Designing an antibody Fv against a PqqD family protein

The target was a PqqD family peptide modification chaperone from Intrasporangium, possibly a single domain of it.

Target sequence: MSGYGATTVVRLGPVVDVLTTDQGTVALVERQVGHQVVRVSDLGSVVLELLEAGPATVAQVAARLVEVYGAPPDSDAVEATAKALGDMSRTGLISAEKPGAQRP

Starting Fv, with each chain numbered sequentially: VH: QVQLKESGPGLVAPSQSLSITCTVSGFSLTDYSVSWIRQPPGKGLEWLGVIHFNGNPNYNSAFLSRLSISKDNSKSQVFLKMNSLQTDDTAIYYCVRAIYPMLVVWGAGTTVTVSS VL: DVLMTQTPLSLPVSLGDQASISCRSSQSLQYSENINYLEWYLQKPGQSPQLLIYKASKRASGVPDRFSGSGSGTDFTLKINRVEAEDLGLYYCFQSLQFPPTFGGGTKLEIK

Predicted complex (target, then binder):
Amino acid sequence: MSGYGATTVVRLGPVVDVLTTDQGTVALVERQVGHQVVRVSDLGSVVLELLEAGPATVAQVAARLVEVYGAPPDSDAVEATAKALGDMSRTGLISAEKPGAQRP
Amino acid sequence: QVQLKESGPGLVAPSQSLSITCTVSGFSLTDYSVSWIRQPPGKGLEWLGVIHFNGNPNYNSAFLSRLSISKDNSKSQVFLKMNSLQTDDTAIYYCVRAIYPMLVVWGAGTTVTVSS
Amino acid sequence: DVLMTQTPLSLPVSLGDQASISCRSSQSLQYSENINYLEWYLQKPGQSPQLLIYKASKRASGVPDRFSGSGSGTDFTLKINRVEAEDLGLYYCFQSLQFPPTFGGGTKLEIK
Repeated sequence: MSGYGATTVVRLGPVVDVLTTDQGTVALVERQVGHQVVRVSDLGSVVLELLEAGPATVAQVAARLVEVYGAPPDSDAVEATAKALGDMSRTGLISAEKPGAQRP
Repeated sequence: QVQLKESGPGLVAPSQSLSITCTVSGFSLTDYSVSWIRQPPGKGLEWLGVIHFNGNPNYNSAFLSRLSISKDNSKSQVFLKMNSLQTDDTAIYYCVRAIYPMLVVWGAGTTVTVSS
Repeated sequence: DVLMTQTPLSLPVSLGDQASISCRSSQSLQYSENINYLEWYLQKPGQSPQLLIYKASKRASGVPDRFSGSGSGTDFTLKINRVEAEDLGLYYCFQSLQFPPTFGGGTKLEIK
């Protein structure tokens, strides 16, 4: 149940399609039975685009978000990113590899 | 339903300041950035600046010295202030919900005329 | 700033014609091997602009398949196969790779 750390690797979840509508962007996420439509926030769309190129660490995602939006004014960028990725993981937009699984 | 509505002064004298309020509904300002665009007669669309979901503003350098963008998340309002207006600032002003980098949902716009 | 040059400025057509609008940028809009930050917007008479195409070639949901975008780097094209009355208006290309984001000058699609 621990949160994501800076070196945690994330990847796209089971996203079947991403649609941009006149009311915003939604993703179609595959479930055990059927699919679910999930709204994609501004931050979420940047994360999904980055992960289309492959898995990334939380630190790499944070660096991209800071490049686009600037550092969050009231919190640490990596901590804010980890929280947002956790929220996205709960909706199936992304998934994480096991924390701390990598060794030198 | 996602909507944005601009409310501005209509007519403003030269050298005065412009204030426009964008009232949003159907989404949270903590989830989406809002951009400001204007359309002067005969010049097409101009991108002015943005306020991001995290509260950081960023401005087109052409307007940096006189443009300010802020918001109140709890009131669902975004504010544009522009100082030292001249007649060539006459335009329709739009607030737009952005999804990086797209300008997805536009307000109807508010016309501002700068004239003595 | 990235200069966006649209041609033609005015494009008179008959309904059912194919229309083609060009957009050229002063710098490459390529972010990665298959991603170009180039968008097309349509402003119908009396309306706010609406998104048609993003990432050079992807249609926004609900945009008819008679609209197609192509191009990469510095040269981009919007095509409309069989123009309908609802397609008339001002078309703008828009780049969002380099800050500040910038629009092209616009192309007016109108009936002959």

All structures were predicted, and every binding outcome was computed from them rather than measured.

Round 1 made the light-chain mutation Y37H in CDR-L1, and predicted affinity decreased sharply. Tyr37 had both packed against and hydrogen-bonded to Glu49, on a target helix. The smaller histidine kept only the hydrogen bond. The pose also shifted, costing heavy-chain CDR-H2 some of its contacts with target Tyr69 and Pro73, although others formed nearby.

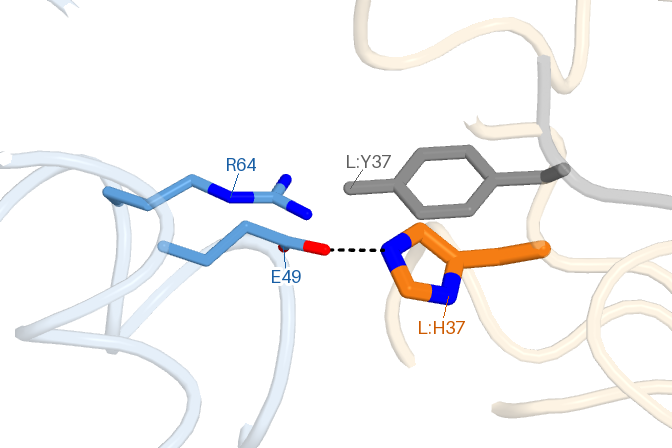
Light-chain Y37H beside target Glu49 and Arg64, with the old side chain gray, the new one orange and target residues blue. Dashes in these pictures mark polar contacts in a single prediction; a bond that most other predictions lack is treated as absent in the text.

In round 2, heavy-chain S33H in CDR-H1 made the modelled interaction much weaker. Ser33 had hydrogen-bonded to target Asp42 through its side chain and its backbone. Histidine still bonded to Asp42 and reached target Tyr69, but the backbone bond was lost, perhaps because the ring needed more room.

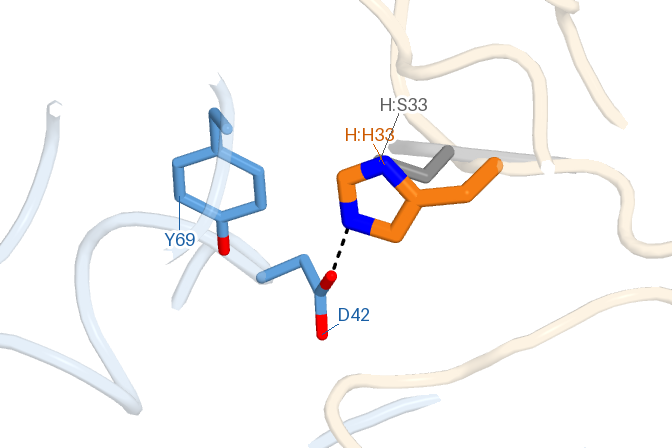
Heavy-chain S33H with target Asp42 and Tyr69.

Heavy-chain N56M in CDR-H2, tried in round 3, was expected to hurt badly. The Asn56 amide had hydrogen-bonded to the target backbone at Tyr69 and Ala71, where a helix gives way to a loop. Methionine merely rested against target Gly70, probably a poor exchange at a site offering polar backbone groups.

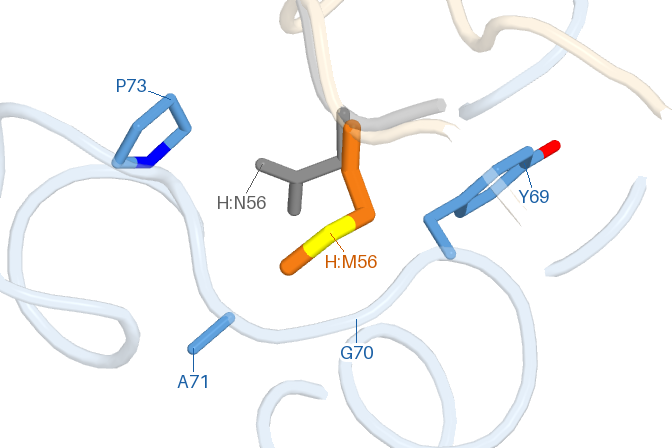
Heavy-chain N56M with target Tyr69, Gly70, Ala71 and Pro73.

Round 4 combined heavy-chain N54T in CDR-H2 with light-chain Y37I, and predicted affinity fell steeply. Asn54 had lain against target Pro73, and Tyr37 had bonded to target Glu49, which an isoleucine side chain cannot do. The variant could not be placed reliably on the target, and the two effects could not be separated.

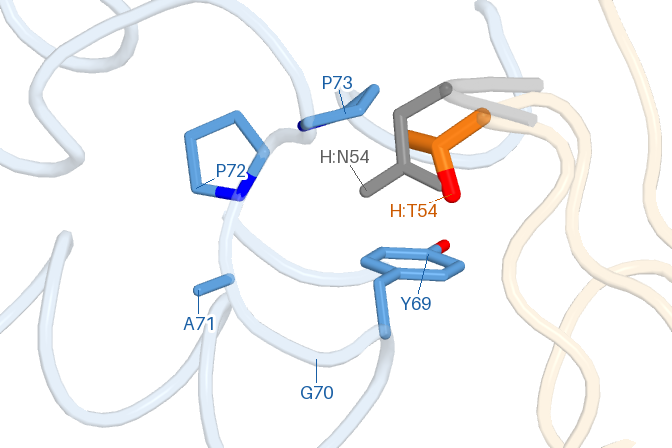
Heavy-chain N54T with the target stretch from Tyr69 to Pro73.

With heavy-chain D31T in CDR-H1, round 5 gave a weaker modelled interaction. Asp31 had made a backbone-to-backbone hydrogen bond with target Asp42, whereas threonine only grazed that residue. Threonine branches close to the main chain, which may have disturbed the local geometry.

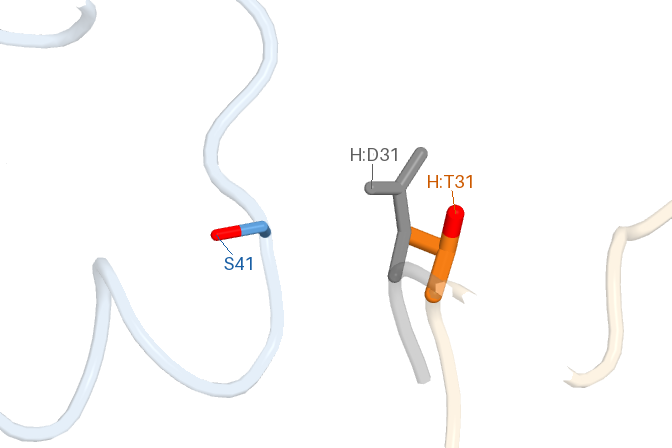
Heavy-chain D31T near target Ser41.

Round 6 introduced heavy-chain R97Q at the base of CDR-H3, and predicted affinity increased. Arg97 had hydrogen-bonded to the backbone of Gln23 in a target loop, while the shorter, neutral glutamine just brushed target Gly24. Losing a bond did not explain the gain. This variant became the parent sequence.

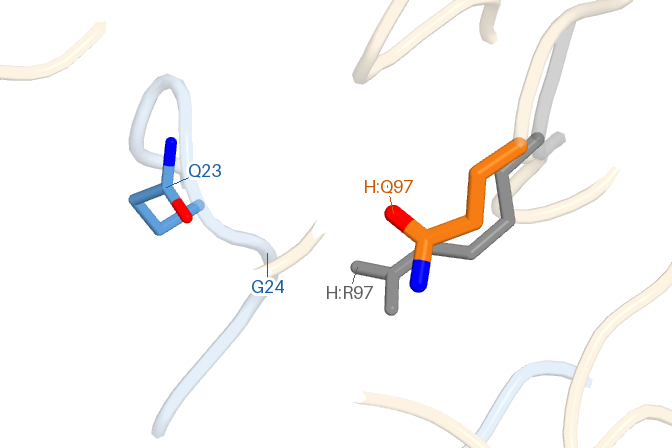
Heavy-chain R97Q with target Gln23 and Gly24.

Light-chain Y37W, in round 7, weakened the modelled interaction greatly. Tryptophan packed against target Glu49 but lacked the tyrosine's hydrogen bond, and heavy-chain Met102 lost contact with target Thr20. Together with round 1, this suggested that the position needed packing and hydrogen bonding at once.

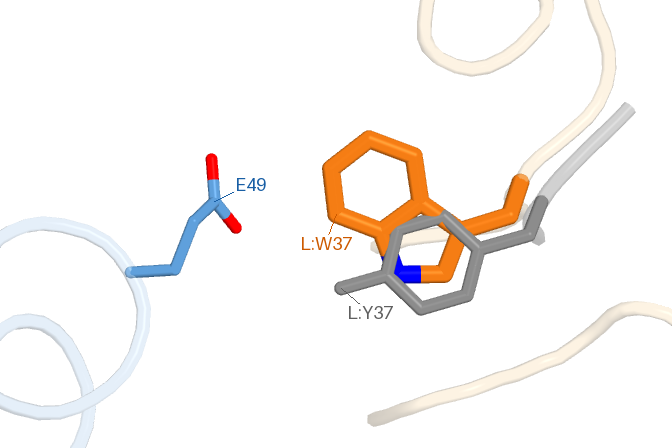
Light-chain Y37W with target Glu49.

Round 8 tested heavy-chain N54G alone, and the predicted loss of affinity was large. Glycine removed the side chain that had met target Pro73, and no dependable pose emerged. Asn54 may have mattered for that contact, for the shape of CDR-H2, or for both.

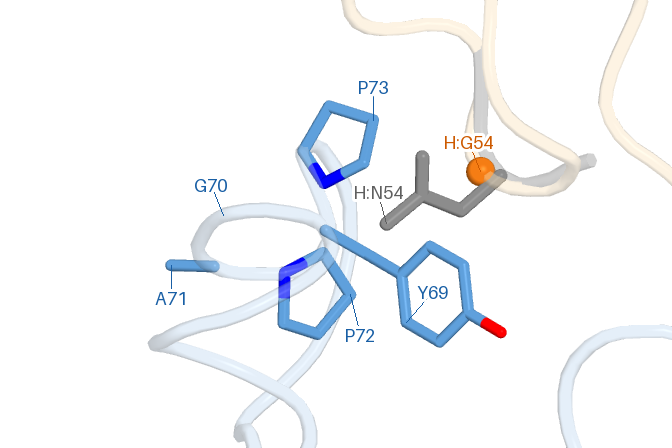
Heavy-chain N54G overlaid on the parent pose, with target Tyr69 to Pro73.

In round 9, heavy-chain N54D together with light-chain A60D in CDR-L2 was expected to hurt severely. The mutations added negative charge at the positions that had faced target Pro73 and lightly touched target Thr20. Such charge may have been unwelcome on a surface already bearing acidic residues, but the pose was uncertain and neither mutation could be blamed individually.

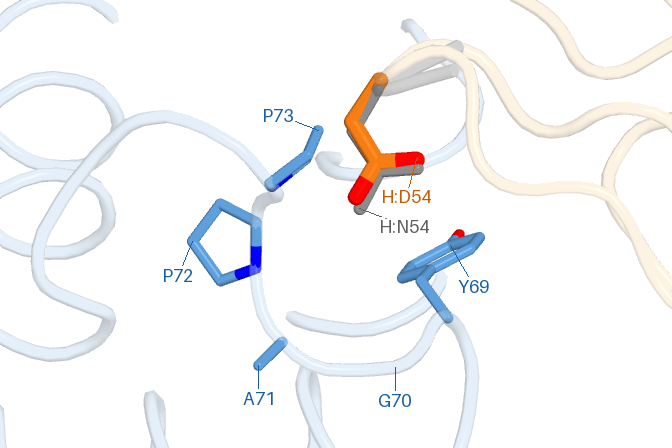
Heavy-chain N54D overlaid on the parent pose, with target Tyr69 to Pro73.

Predicted affinity dropped a long way with heavy-chain S33Y in round 10. A large aromatic ring replaced the serine that had bonded to target Asp42, and the complex could not be modelled with confidence. As with histidine, crowding was a plausible cause.

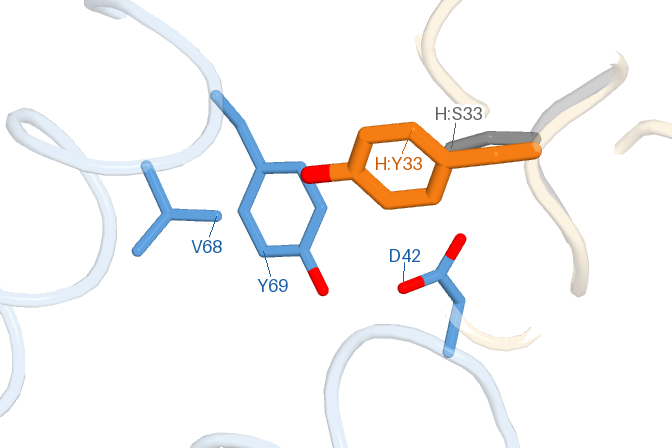
Heavy-chain S33Y overlaid on the parent pose, with target Asp42, Val68 and Tyr69.

Round 11 made heavy-chain Y100W in CDR-H3, and the modelled interaction became far weaker. Tryptophan preserved the backbone bond to target Asp42 and the packing against Val68, and also reached Tyr69. Elsewhere, heavy-chain Ile99 gained contact with target Gly24 while heavy-chain Val105 lost Gln23. These small changes did not account for so large a decline.

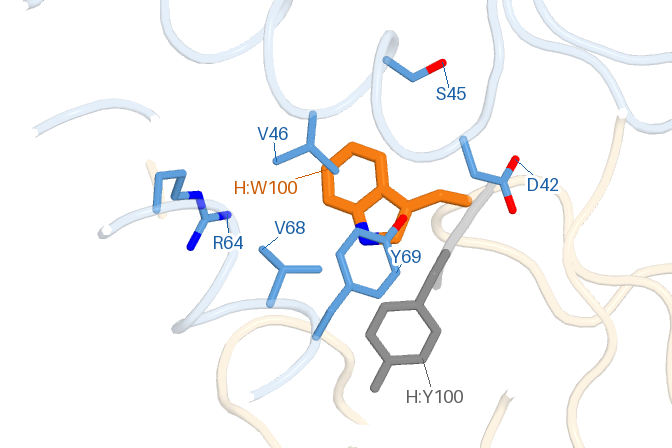
Heavy-chain Y100W with target Asp42, Ser45, Val46, Arg64, Val68 and Tyr69.

Round 12 paired light-chain Y37H with light-chain S61Y in CDR-L2, and the modelled interaction grew stronger. This time His37 both bonded to and packed against target Glu49. Tyr61 retained the serine's backbone bond to target Thr20 and its contact with Thr21. Light-chain Tyr31 gained packing against Glu49, light-chain Tyr54 bonded to the target Val18 backbone, and heavy-chain Val105 moved from target Gln23 to Asp22.

Y37H alone had been predicted to hurt, so context evidently mattered. However, the parent sequence had since acquired heavy-chain R97Q, and S61Y was never tried alone, so the credit could not be assigned. Both mutations were carried forward.

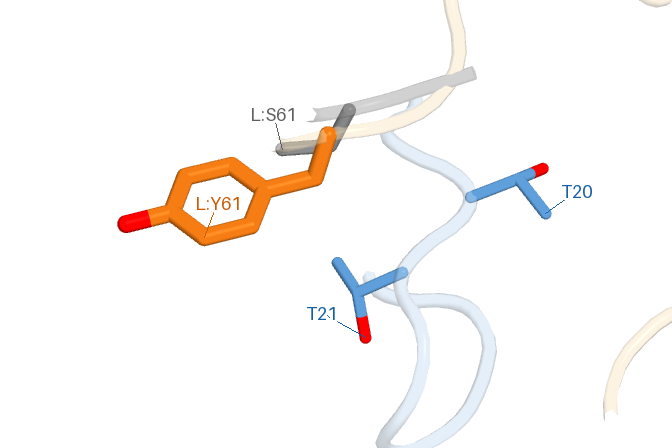
Light-chain S61Y with target Thr20 and Thr21.

Heavy-chain F53I in CDR-H2 followed in round 13, with a steep decrease in predicted affinity. Phe53 had packed against Leu43 and Tyr69, on the target's helices. Isoleucine lost both and scarcely reached target Asp42, and the light-chain Tyr54 bond to Val18 disappeared. Hydrophobicity alone seemed insufficient without the reach and flat face of the ring.

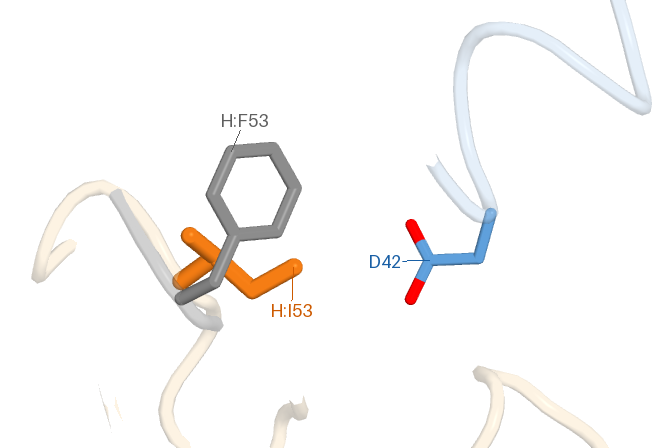
Heavy-chain F53I near target Asp42, with the earlier binder overlaid on the new pose.

In round 14, heavy-chain D31S left predicted affinity essentially unchanged. Unlike threonine, serine preserved the backbone bond to target Asp42, suggesting that main-chain geometry mattered more here than charge. The parent sequence kept Asp31.

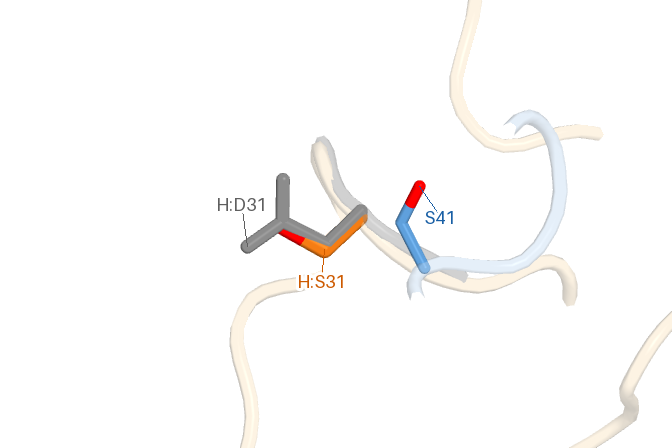
Heavy-chain D31S near target Ser41.

The light-chain framework mutation Y54F, in round 15, was expected neither to help nor to hurt. Removing the hydroxyl removed the bond to the target Val18 backbone, but the ring still lay against Thr20. Heavy-chain Tyr32 and Ile99 gained packing with target Asp42 and Ser45, respectively. The lost bond was apparently dispensable or compensated, and the mutation was not retained.

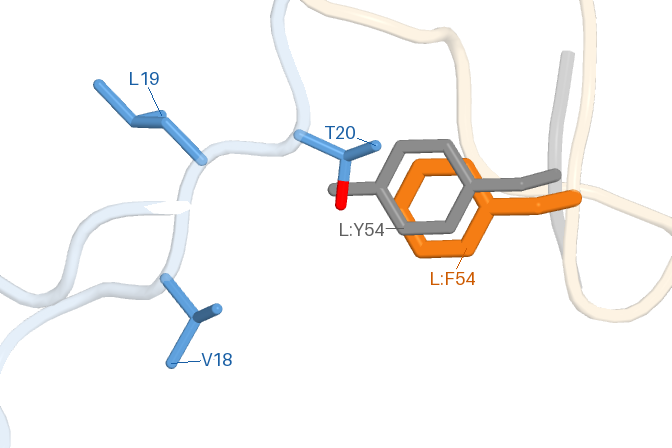
Light-chain Y54F with target Val18, Leu19 and Thr20.

Round 16 brought heavy-chain A98R in CDR-H3, and predicted affinity rose. Alanine had hardly reached target Asp42, whereas the long, positively charged arginine formed a salt bridge with it. Heavy-chain Tyr32 also packed against Asp42, and heavy-chain Tyr100 against target Ser45 and Val46. These gains probably outweighed the loss of heavy-chain Val105 packing on Asp22 and the light-chain Tyr54 bond to Val18. The mutation joined the parent sequence.

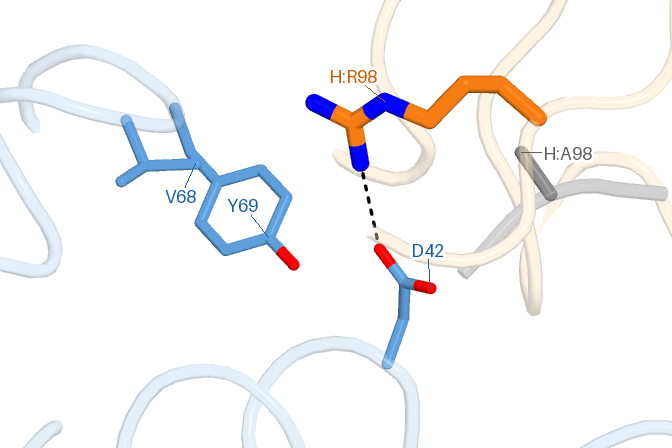
Heavy-chain A98R with target Asp42, Val68 and Tyr69.

Round 17 combined heavy-chain S33R with light-chain Y31W in CDR-L1, and predicted affinity decreased. Ser33 by then only skimmed target Asp42 and Tyr69, and arginine packed against Tyr69 without forming a salt bridge to Asp42. Trp31 kept the tyrosine's contacts with target Glu49 and Leu50 and added Arg64. The extra packing left the decline unexplained. Crowding at heavy-chain position 33 would fit earlier rounds, but either mutation could have been responsible.

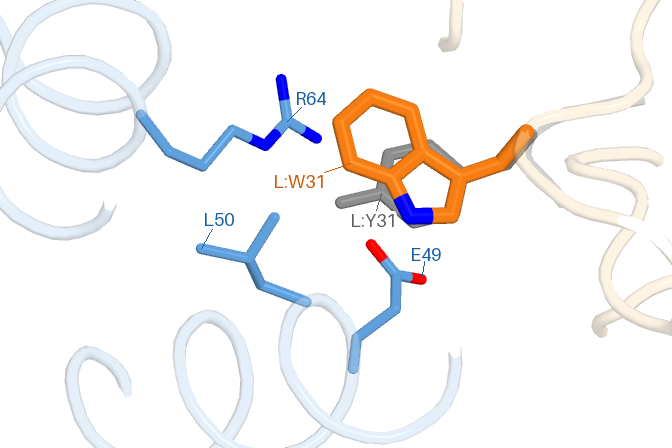
Light-chain Y31W with target Glu49, Leu50 and Arg64.

In round 18, heavy-chain I99T in CDR-H3 left the modelled interaction about as strong as before. Ile99 had packed against target Thr20 and Asp22, while the smaller, polar threonine met Thr25 instead. Heavy-chain Tyr32 lost its packing on Asp42, and heavy-chain Tyr100 lost its Ser45 contact and a hydrogen bond to Glu49. Why these losses cost so little was unclear, and Ile99 stayed.

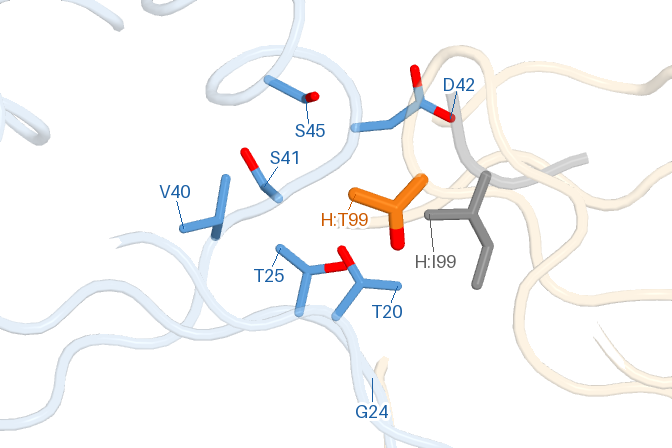
Heavy-chain I99T with target Thr20, Gly24, Thr25, Val40, Ser41, Asp42 and Ser45.

The best design overall came from round 16 and carried heavy-chain R97Q and A98R with light-chain Y37H and S61Y. Its interface was modelled with confidence, and its predicted affinity was far higher than at the start.

Final sequence: VH: QVQLKESGPGLVAPSQSLSITCTVSGFSLTDYSVSWIRQPPGKGLEWLGVIHFNGNPNYNSAFLSRLSISKDNSKSQVFLKMNSLQTDDTAIYYCVQRIYPMLVVWGAGTTVTVSS VL: DVLMTQTPLSLPVSLGDQASISCRSSQSLQYSENINHLEWYLQKPGQSPQLLIYKASKRAYGVPDRFSGSGSGTDFTLKINRVEAEDLGLYYCFQSLQFPPTFGGGTKLEIK

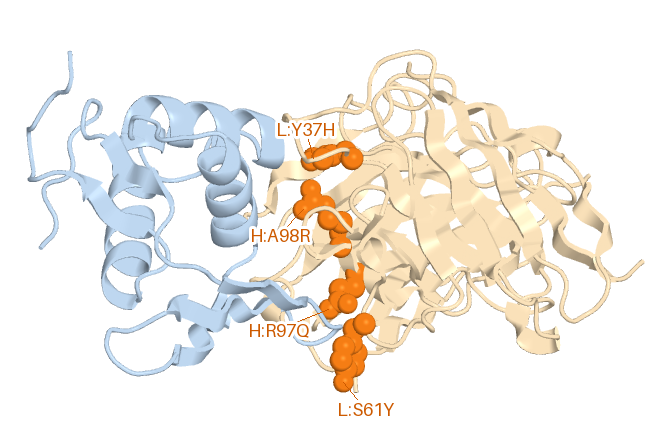
The final complex, with the target pale blue, the binder pale orange and side chains that differ from the start as orange spheres.

The predictions favored a binder that met the target's helical acids with complementary partners. Target Asp42 was best served by a salt bridge from heavy-chain Arg98 and a backbone bond from heavy-chain Tyr100, whose side chain lay across Ser45, Val46 and Val68 and bonded to Glu49 and Arg64. Glu49 also favored a hydrogen-bonding ring at light-chain position 37, either tyrosine or, in the later background, histidine.

Target Leu43 and Tyr69 favored an aromatic ring at heavy-chain position 53, and the stretch from Tyr69 to Pro73 favored asparagines at heavy-chain positions 54 and 56. Near target Asp22, glutamine was preferred to arginine at heavy-chain position 97 and ultimately bonded to that residue's backbone. Light-chain Tyr61 covered target Leu19 and Thr21, though its own contribution remained unknown.

The predictions argued against bulky residues at heavy-chain position 33, threonine at heavy-chain position 31, tryptophan at heavy-chain position 100 or light-chain position 37, and replacing the CDR-H2 asparagines or phenylalanine. They tolerated serine at heavy-chain position 31, threonine at heavy-chain position 99 and phenylalanine at light-chain position 54.